The binder, an antibody Fv, covers a largely loop-built face of rubredoxin from Magnetococcus, where acidic side chains lie among exposed backbone and small hydrophobic patches.

Target: MGVWCCMSCEYEYDEEVGSTATGIVAGTDFDTLPKDWRCPVCGLSKEHFQSEDMLRGESPIELADADDEEIEF

Starting design: VH: EVQLVESGGGLVQPGGSLRLSCAASGFTILGDGMHWVRQAPGKGLEWVARILALDNIIRYADSVKGRFTISADTSKNTAYLQMNSLRAEDTAVYYCAKLLFSESGISGFVWGQGTLVTVSS VL: DIQMTQSPSSLSASVGDRVTITCRASQDISVFGINRLAWYQQKPGKAPKLLIYWASSLESGVPSRFSGSGSGTDFTLTISSLQPEDFATYYCQQFLHPPRTFGQGTKVEIK

The two are predicted to dock like this:
Amino acid sequence: MGVWCCMSCEYEYDEEVGSTATGIVAGTDFDTLPKDWRCPVCGLSKEHFQSEDMLRGESPIELADADDEEIEF
Amino acid sequence: EVQLVESGGGLVQPGGSLRLSCAASGFTILGDGMHWVRQAPGKGLEWVARILALDNIIRYADSVKGRFTISADTSKNTAYLQMNSLRAEDTAVYYCAKLLFSESGISGFVWGQGTLVTVSS
Amino acid sequence: DIQMTQSPSSLSASVGDRVTITCRASQDISVFGINRLAWYQQKPGKAPKLLIYWASSLESGVPSRFSGSGSGTDFTLTISSLQPEDFATYYCQQFLHPPRTFGQGTKVEIK
């Protein structure tokens, strides 16, 4: 369970809390939210969110599903 | 125009309690995070707590966890900081603040005038 | 949590001097090409006032003698020609992720 931060506004999706404003029950993983789910504050889509764990680990700039070499955070 | 007005500061003995208020105008606190930031005399700024009232998402600084409670009453457009088990090191001016943001992102805090809390025997 | 370190802690300068204050973050605070860094001015007995956001963007109503520069972890606030009203304490703040931590402050005093 983690926290996902909107990168445009201050909203946080906390997986332990869910989102009453958008009808999401507590314990719902961010990845399982509908693709058309939007930040209840600024209206941006899921792709504008980053996990807090990633942000705290100095997020790698160019990671994709085709990386077979050394990984940066 | 965004305005934030703190109240409720005063002199209190160690172990005592106070409740601070932050009345907001020029925006609705439902979607915006409300923050408390404190400044001890002659010292720098220390973030204390934040509430996102929309989904009741709350964070505290470690120094106040278990002693302070942040809350909001959206019908009064007001945030609160309930401070219990106060210590001398909690002596500070307490500012209410909110982050400014737009479609381009977060820019910074707008601040209230502050309210002084003195914890002394 | 991100540590923000300012230098110097204090300085003395004369009206007309160029003043430079630095701020270092304990990790890169840029994401999507935006440096998540603000600068504030605080005068005695007053709340902080936003000067610069996104490291280099000037807030509305702030005099053009204030400028910000830097990226990643190292940032600078510059006052090109110090005025009497600029004697204050200056703080940097990161807003990459919670908590939104502050530098310890730099006090600018008149010589």

Residues are numbered sequentially along each chain, not by an antibody scheme. All structures and binding effects here are computed, not measured, and may be mistaken. Each round mutates the parent, the best design so far.

## Round 1: position 104

Heavy-chain S104G removes a CDR-H3 serine that has no steady contact with the target. Against the parent, the variant wins on predicted affinity. Glycine makes no lasting contact either, but heavy-chain R50 gains a salt bridge to target E10 as nearby packing shifts. A more flexible loop may settle better, though the contacts don't establish this. S104G is kept.

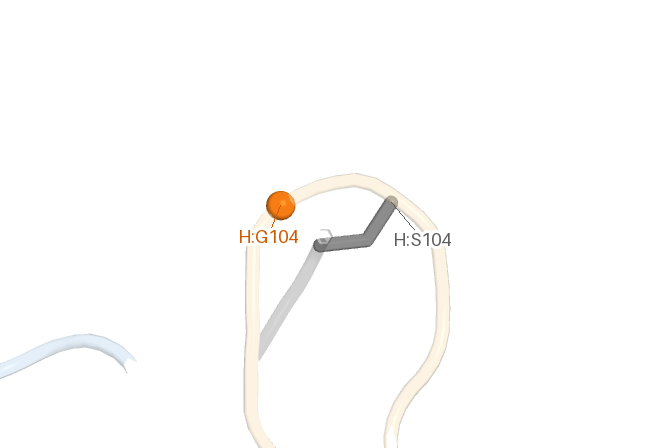
Heavy-chain S104G, with no target residue near enough to draw; close-ups show old side chains gray, new ones orange and target residues blue. Only one of the repeated predictions is pictured each time, with dashes for its possible hydrogen bonds; a bond that most other predictions lack is treated as absent in the text.

## Round 2: position 99

Heavy-chain L99V shortens a CDR-H3 leucine that rests against target E10. The substitution is predicted to be about neutral for affinity. Valine still reaches E10, which may be enough, although E10 loses its hydrogen bond to the heavy-chain G33 backbone. The parent stays.

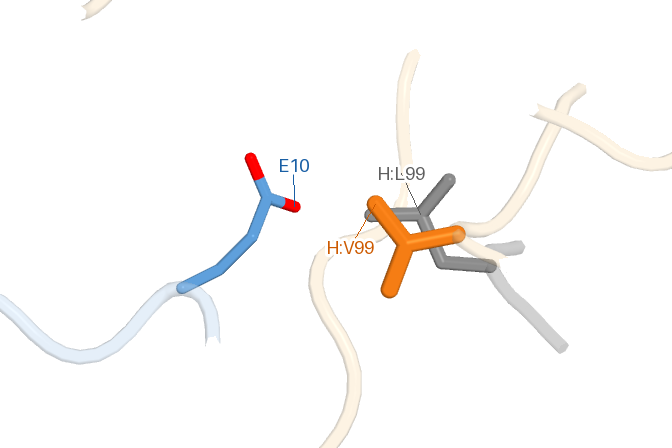
Heavy-chain L99V beside target E10.

## Round 3: position 98

Light-chain P98H replaces a CDR-L3 proline whose backbone hydrogen-bonds to target R56. Following the mutation, the modelled complex shows improved binding. Histidine keeps that bond and adds one to target E12. Giving this carboxylate another partner probably outweighs the lost salt bridge between light-chain D1 and target R56. P98H is carried forward.

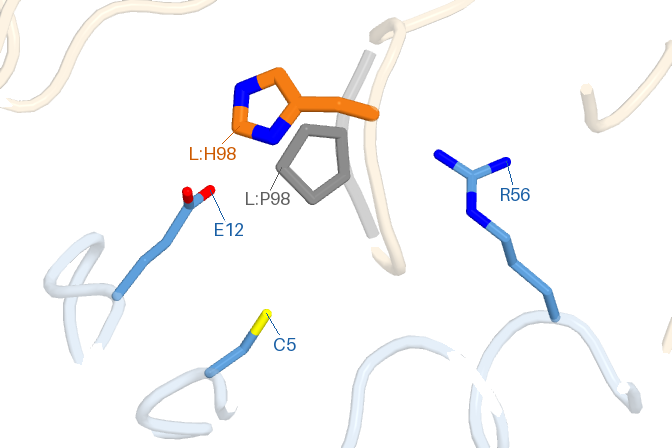
Light-chain P98H with target C5, E12 and R56.

## Round 4: positions 50, 55 and 59

Heavy-chain R50Y/D55G/R59A alters CDR-H2. R50 forms salt bridges with target E10 and E12, and R59 with target E12 and E52. D55 hydrogen-bonds to target Y11, S19 and the backbone of T20 and A21. The variant loses heavily on predicted affinity. It cannot be placed reliably on the target, presumably because so much polar anchoring goes at once. The parent stands.

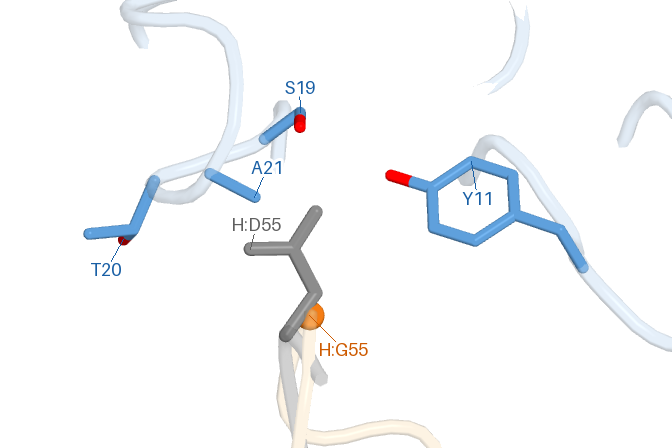
Heavy-chain D55G, laid onto the parent's pose, with target Y11, S19, T20 and A21.

## Round 5: positions 31, 54 and 105

Heavy-chain G31N/L54R/G105I replaces glycines that graze target V41 and S8, respectively, and a CDR-H2 leucine lying against target A21, P40 and V41. The substitutions sharply reduce predicted affinity and are dropped. The new side chains only brush the target, and heavy-chain D55 loses its hydrogen bonds to target Y11 and S19. Arginine plausibly suits the hydrophobic patch poorly, but its effect is not isolated.

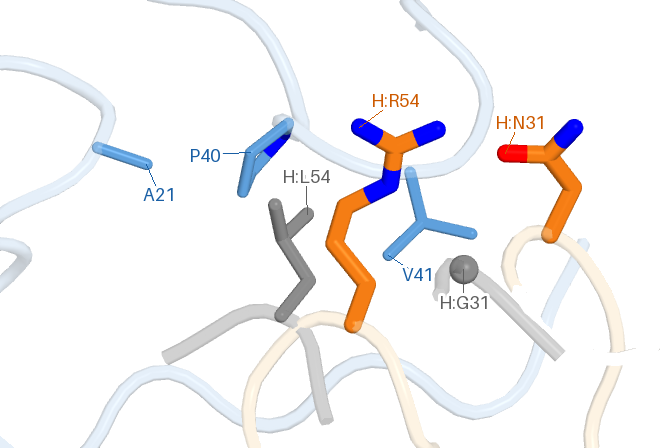
Heavy-chain L54R and G31N with target A21, P40 and V41.

## Round 6: position 31

Heavy-chain G31E puts an acid in CDR-H1, where glycine skims target V41. The modelled complex shows impaired binding. Glutamate gains no real contact, and hydrogen bonds from heavy-chain I106 to target S8 and light-chain H98 to target E12 disappear. Negative charge may be unwelcome beside a valine on an already acidic target. The parent is retained.

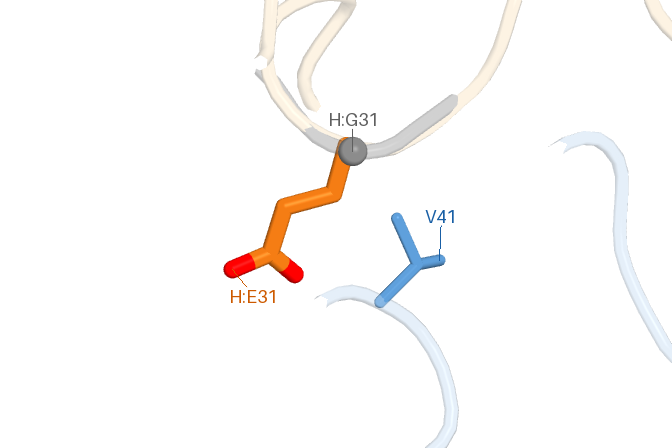
Heavy-chain G31E near target V41.

## Round 7: CDR-L1

Light-chain V31N changes a valine that leans on target M7. Against the parent, the variant loses on predicted affinity and is set aside. Asparagine still meets M7 and adds a hydrogen bond to target Q50. That bond may not repay the cost of stripping water from an amide beside a methionine.

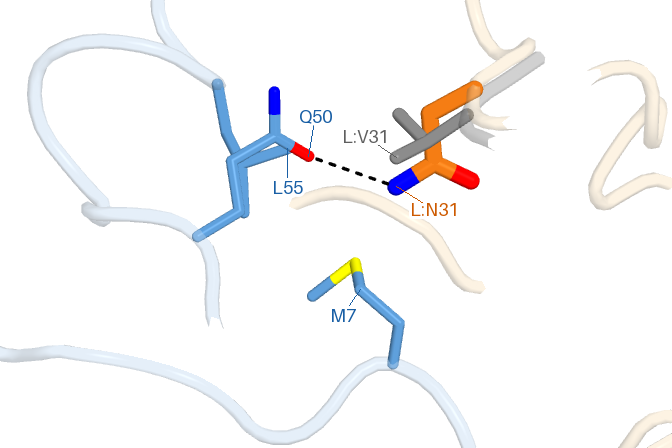
Light-chain V31N with target M7, Q50 and L55.

## Round 8: position 52

Heavy-chain L52R replaces a CDR-H2 leucine seated against target Y11. The substitution greatly reduces predicted affinity and is discarded. Arginine touches target Y11 and V41 and hydrogen-bonds to the E10 backbone, but heavy-chain L54 leaves target A21 and P40, and heavy-chain G33 loses its bond to E10. The long, charged side chain probably crowds its neighbours.

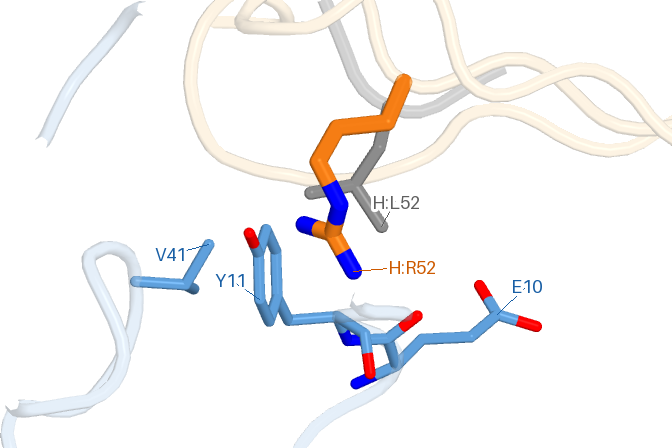
Heavy-chain L52R with target E10, Y11 and V41.

## Round 9: positions 99, 36 and 96

Heavy-chain L99D is combined with light-chain R36Q/L96V. L99 lies against target E10, R36 hydrogen-bonds to the target M7 backbone, and L96 contacts target L55. The modelled complex shows severely impaired binding. Aspartate sets a negative charge beside E10, while both shorter light-chain residues lose steady contact. Repulsion and lost reach could each contribute. Nothing is kept.

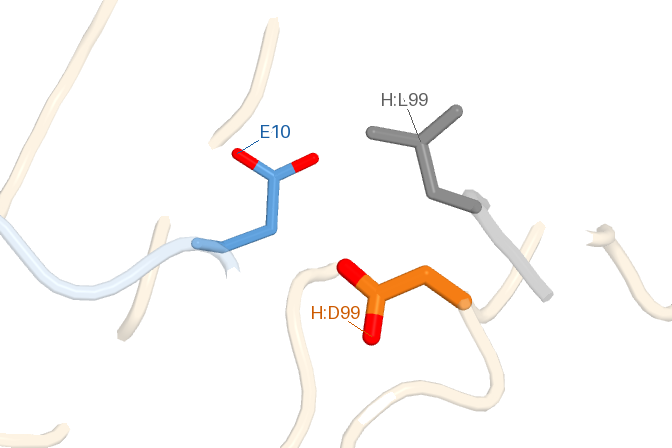
Heavy-chain L99D beside target E10.

## Round 10: positions 99, 96 and 98

Heavy-chain L99P joins light-chain L96N/H98L. The leucines contact target E10 and L55, respectively, and H98 hydrogen-bonds to target E12 and R56. The variant loses on predicted affinity, so the parent remains. Proline still touches E10, asparagine trades packing for a hydrogen bond to the L55 backbone, and L98 keeps only the backbone bond to R56. Losing the E12 bond plausibly matters, as round 3 suggests, but the effects cannot be separated.

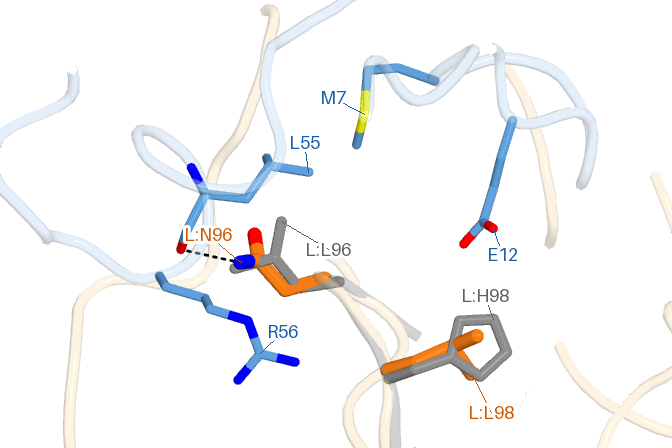
Light-chain H98L and L96N with target M7, E12, L55 and R56.

## Round 11: position 59

Heavy-chain R59L removes the arginine that bridges target E12 and E52 while sitting near the like charge of target R56. The substitution is predicted to reduce affinity drastically and is rejected. No dependable bound arrangement emerges. Leucine cannot pair with acids, so the salt bridges apparently matter far more than any repulsion from R56.

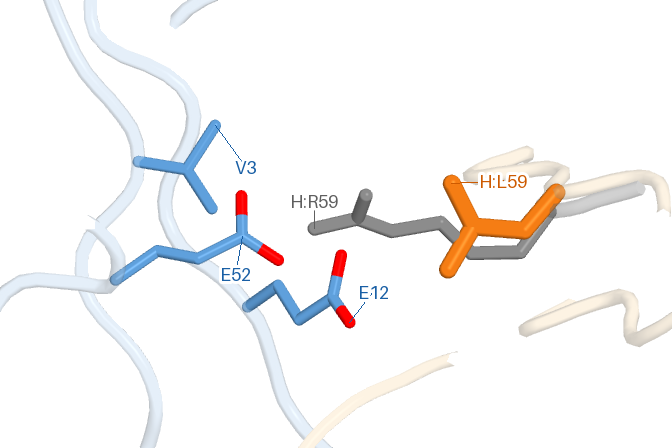
Heavy-chain R59L, laid onto the parent's pose, with target V3, E12 and E52.

## Round 12: positions 59, 104 and 31

Heavy-chain R59Q/G104A comes with light-chain V31L. R59 pairs with target E12 and E52, G104 brushes target S8, and V31 contacts target M7. The modelled complex shows much weaker binding. Glutamine hardly reaches E12, alanine has no steady contact, and leucine still meets M7. Given round 11, the missing charge is the likeliest cause, though the other mutations may contribute. The parent is unchanged.

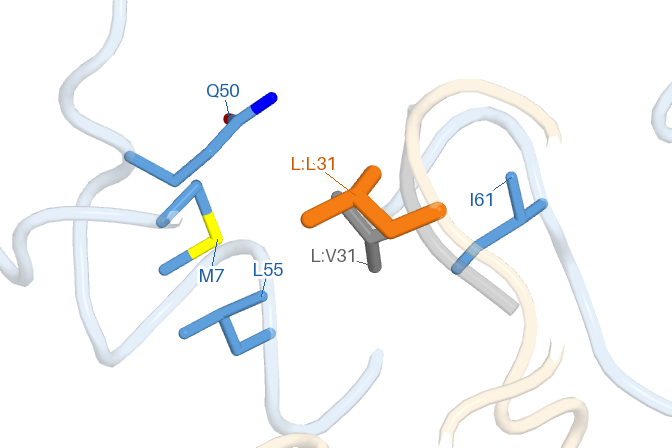
Light-chain V31L, with the parent laid onto the new pose, among target M7, Q50, L55 and I61.

## Round 13: positions 31, 55 and 97

Heavy-chain G31Y/D55E is paired with light-chain H97L. G31 grazes target V41, D55 hydrogen-bonds to target Y11 and the S19–A21 loop, and H97 lies against target L55 and R56. The variant wins on predicted affinity and becomes the parent. Tyrosine now rests on V41, which heavy-chain L54 releases, while glutamate and leucine preserve their predecessors' contacts. Better hydrophobic matching at V41 or L55 may explain the gain, but no mutation can be credited alone.

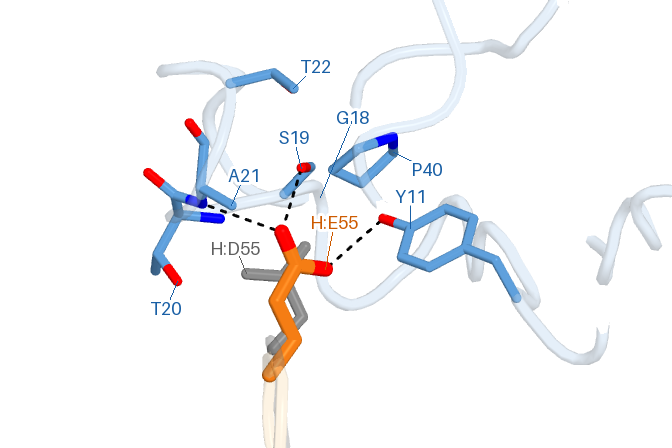
Heavy-chain D55E with target Y11, the G18–T22 loop and P40.

## Round 14: position 106

Heavy-chain I106H changes a CDR-H3 residue that touches target C9 and shares a backbone-to-backbone hydrogen bond with target S8. The substitution leaves predicted affinity about the same. Histidine keeps both interactions, and the tolerance probably reflects a bond that needs no particular side chain. The parent keeps isoleucine.

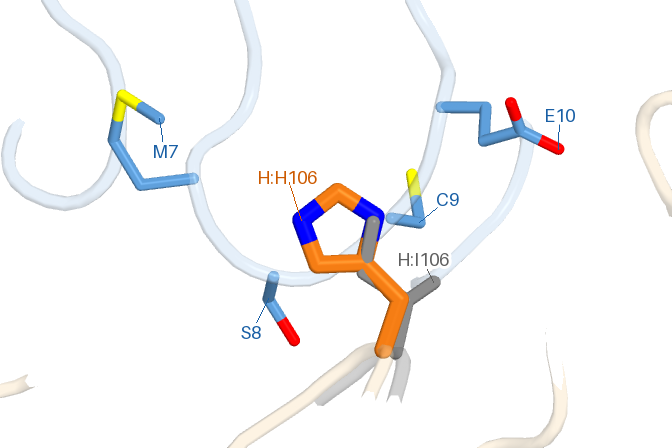
Heavy-chain I106H with target M7, S8, C9 and E10.

## Round 15: position 100

Light-chain R100T replaces a CDR-L3 arginine that forms a salt bridge with target E10. The modelled complex shows impaired binding. Threonine, short and uncharged, makes no steady contact, so the lost charge pair is the probable cause. Arginine stays.

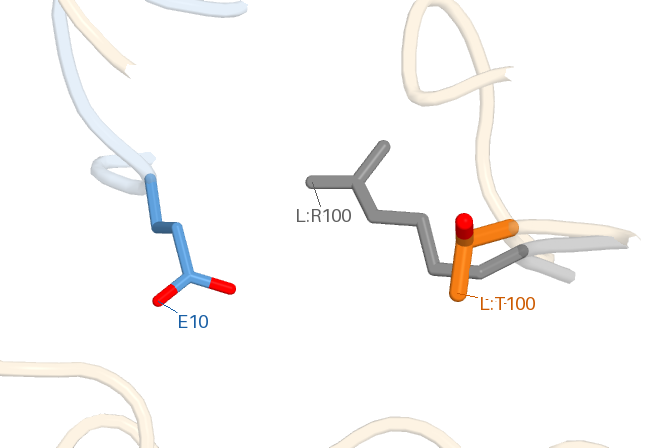
Light-chain R100T with target E10.

## Round 16: position 55

Heavy-chain E55D restores the original acid where glutamate hydrogen-bonds to target Y11 and the S19–A21 loop. The variant roughly ties on predicted affinity, and the parent is retained. Aspartate makes the same bonds, so either length seems to serve. This points to heavy-chain G31Y, light-chain H97L or both as the source of round 13's gain.

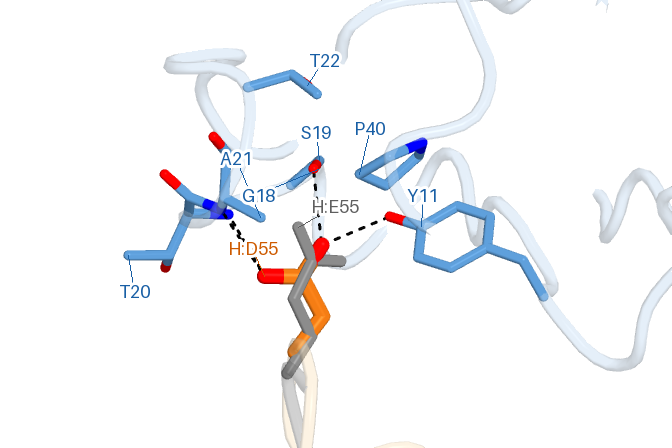
Heavy-chain E55D with target Y11, the G18–T22 loop and P40.

## The resulting design

The best design comes from round 13 and carries heavy-chain G31Y/D55E/S104G and light-chain H97L/P98H. Its interface is modelled with confidence, and it is predicted to bind far better than the start.

Final design: VH: EVQLVESGGGLVQPGGSLRLSCAASGFTILYDGMHWVRQAPGKGLEWVARILALENIIRYADSVKGRFTISADTSKNTAYLQMNSLRAEDTAVYYCAKLLFSEGGISGFVWGQGTLVTVSS VL: DIQMTQSPSSLSASVGDRVTITCRASQDISVFGINRLAWYQQKPGKAPKLLIYWASSLESGVPSRFSGSGSGTDFTLTISSLQPEDFATYYCQQFLLHPRTFGQGTKVEIK

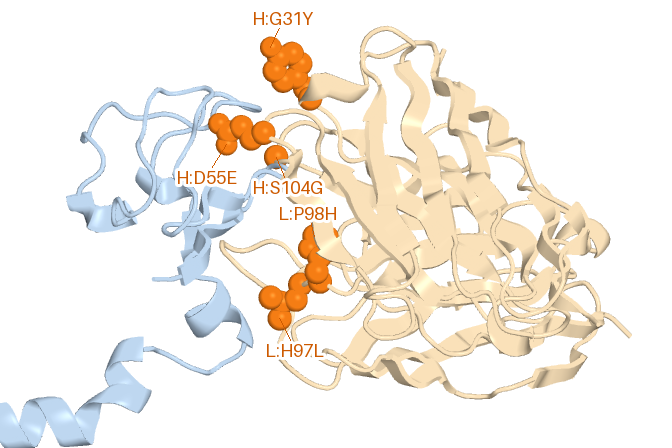
The whole final complex, with the target pale blue, the binder pale orange and side chains that differ from the start as orange spheres.

## What the target wants

The predictions favor positive charges and hydrogen-bond donors facing target E10, E12 and E52. Arginine at heavy-chain 59 has the strongest support, followed by arginine at light-chain 100 and histidine at light-chain 98. Heavy-chain R50 also bridges E10 and E12, though it is never mutated alone. The target's S19–A21 loop takes a carboxylate of either length from heavy-chain 55.

Around this polar centre, the predictions favor hydrophobic side chains: leucine at heavy-chain 52 against target Y11 and valine at light-chain 31 against target M7. Heavy-chain Y31 on target V41 and light-chain L97 on target L55 are supported only jointly. Glycine is preferred to serine at heavy-chain 104, while heavy-chain 99 tolerates valine and 106 histidine.

They argue against neutralizing the arginines that meet the target's acids, adding an acid at heavy-chain 31 or probably 99, and exchanging hydrophobic contacts for polar ones, even when the exchange brings a new hydrogen bond.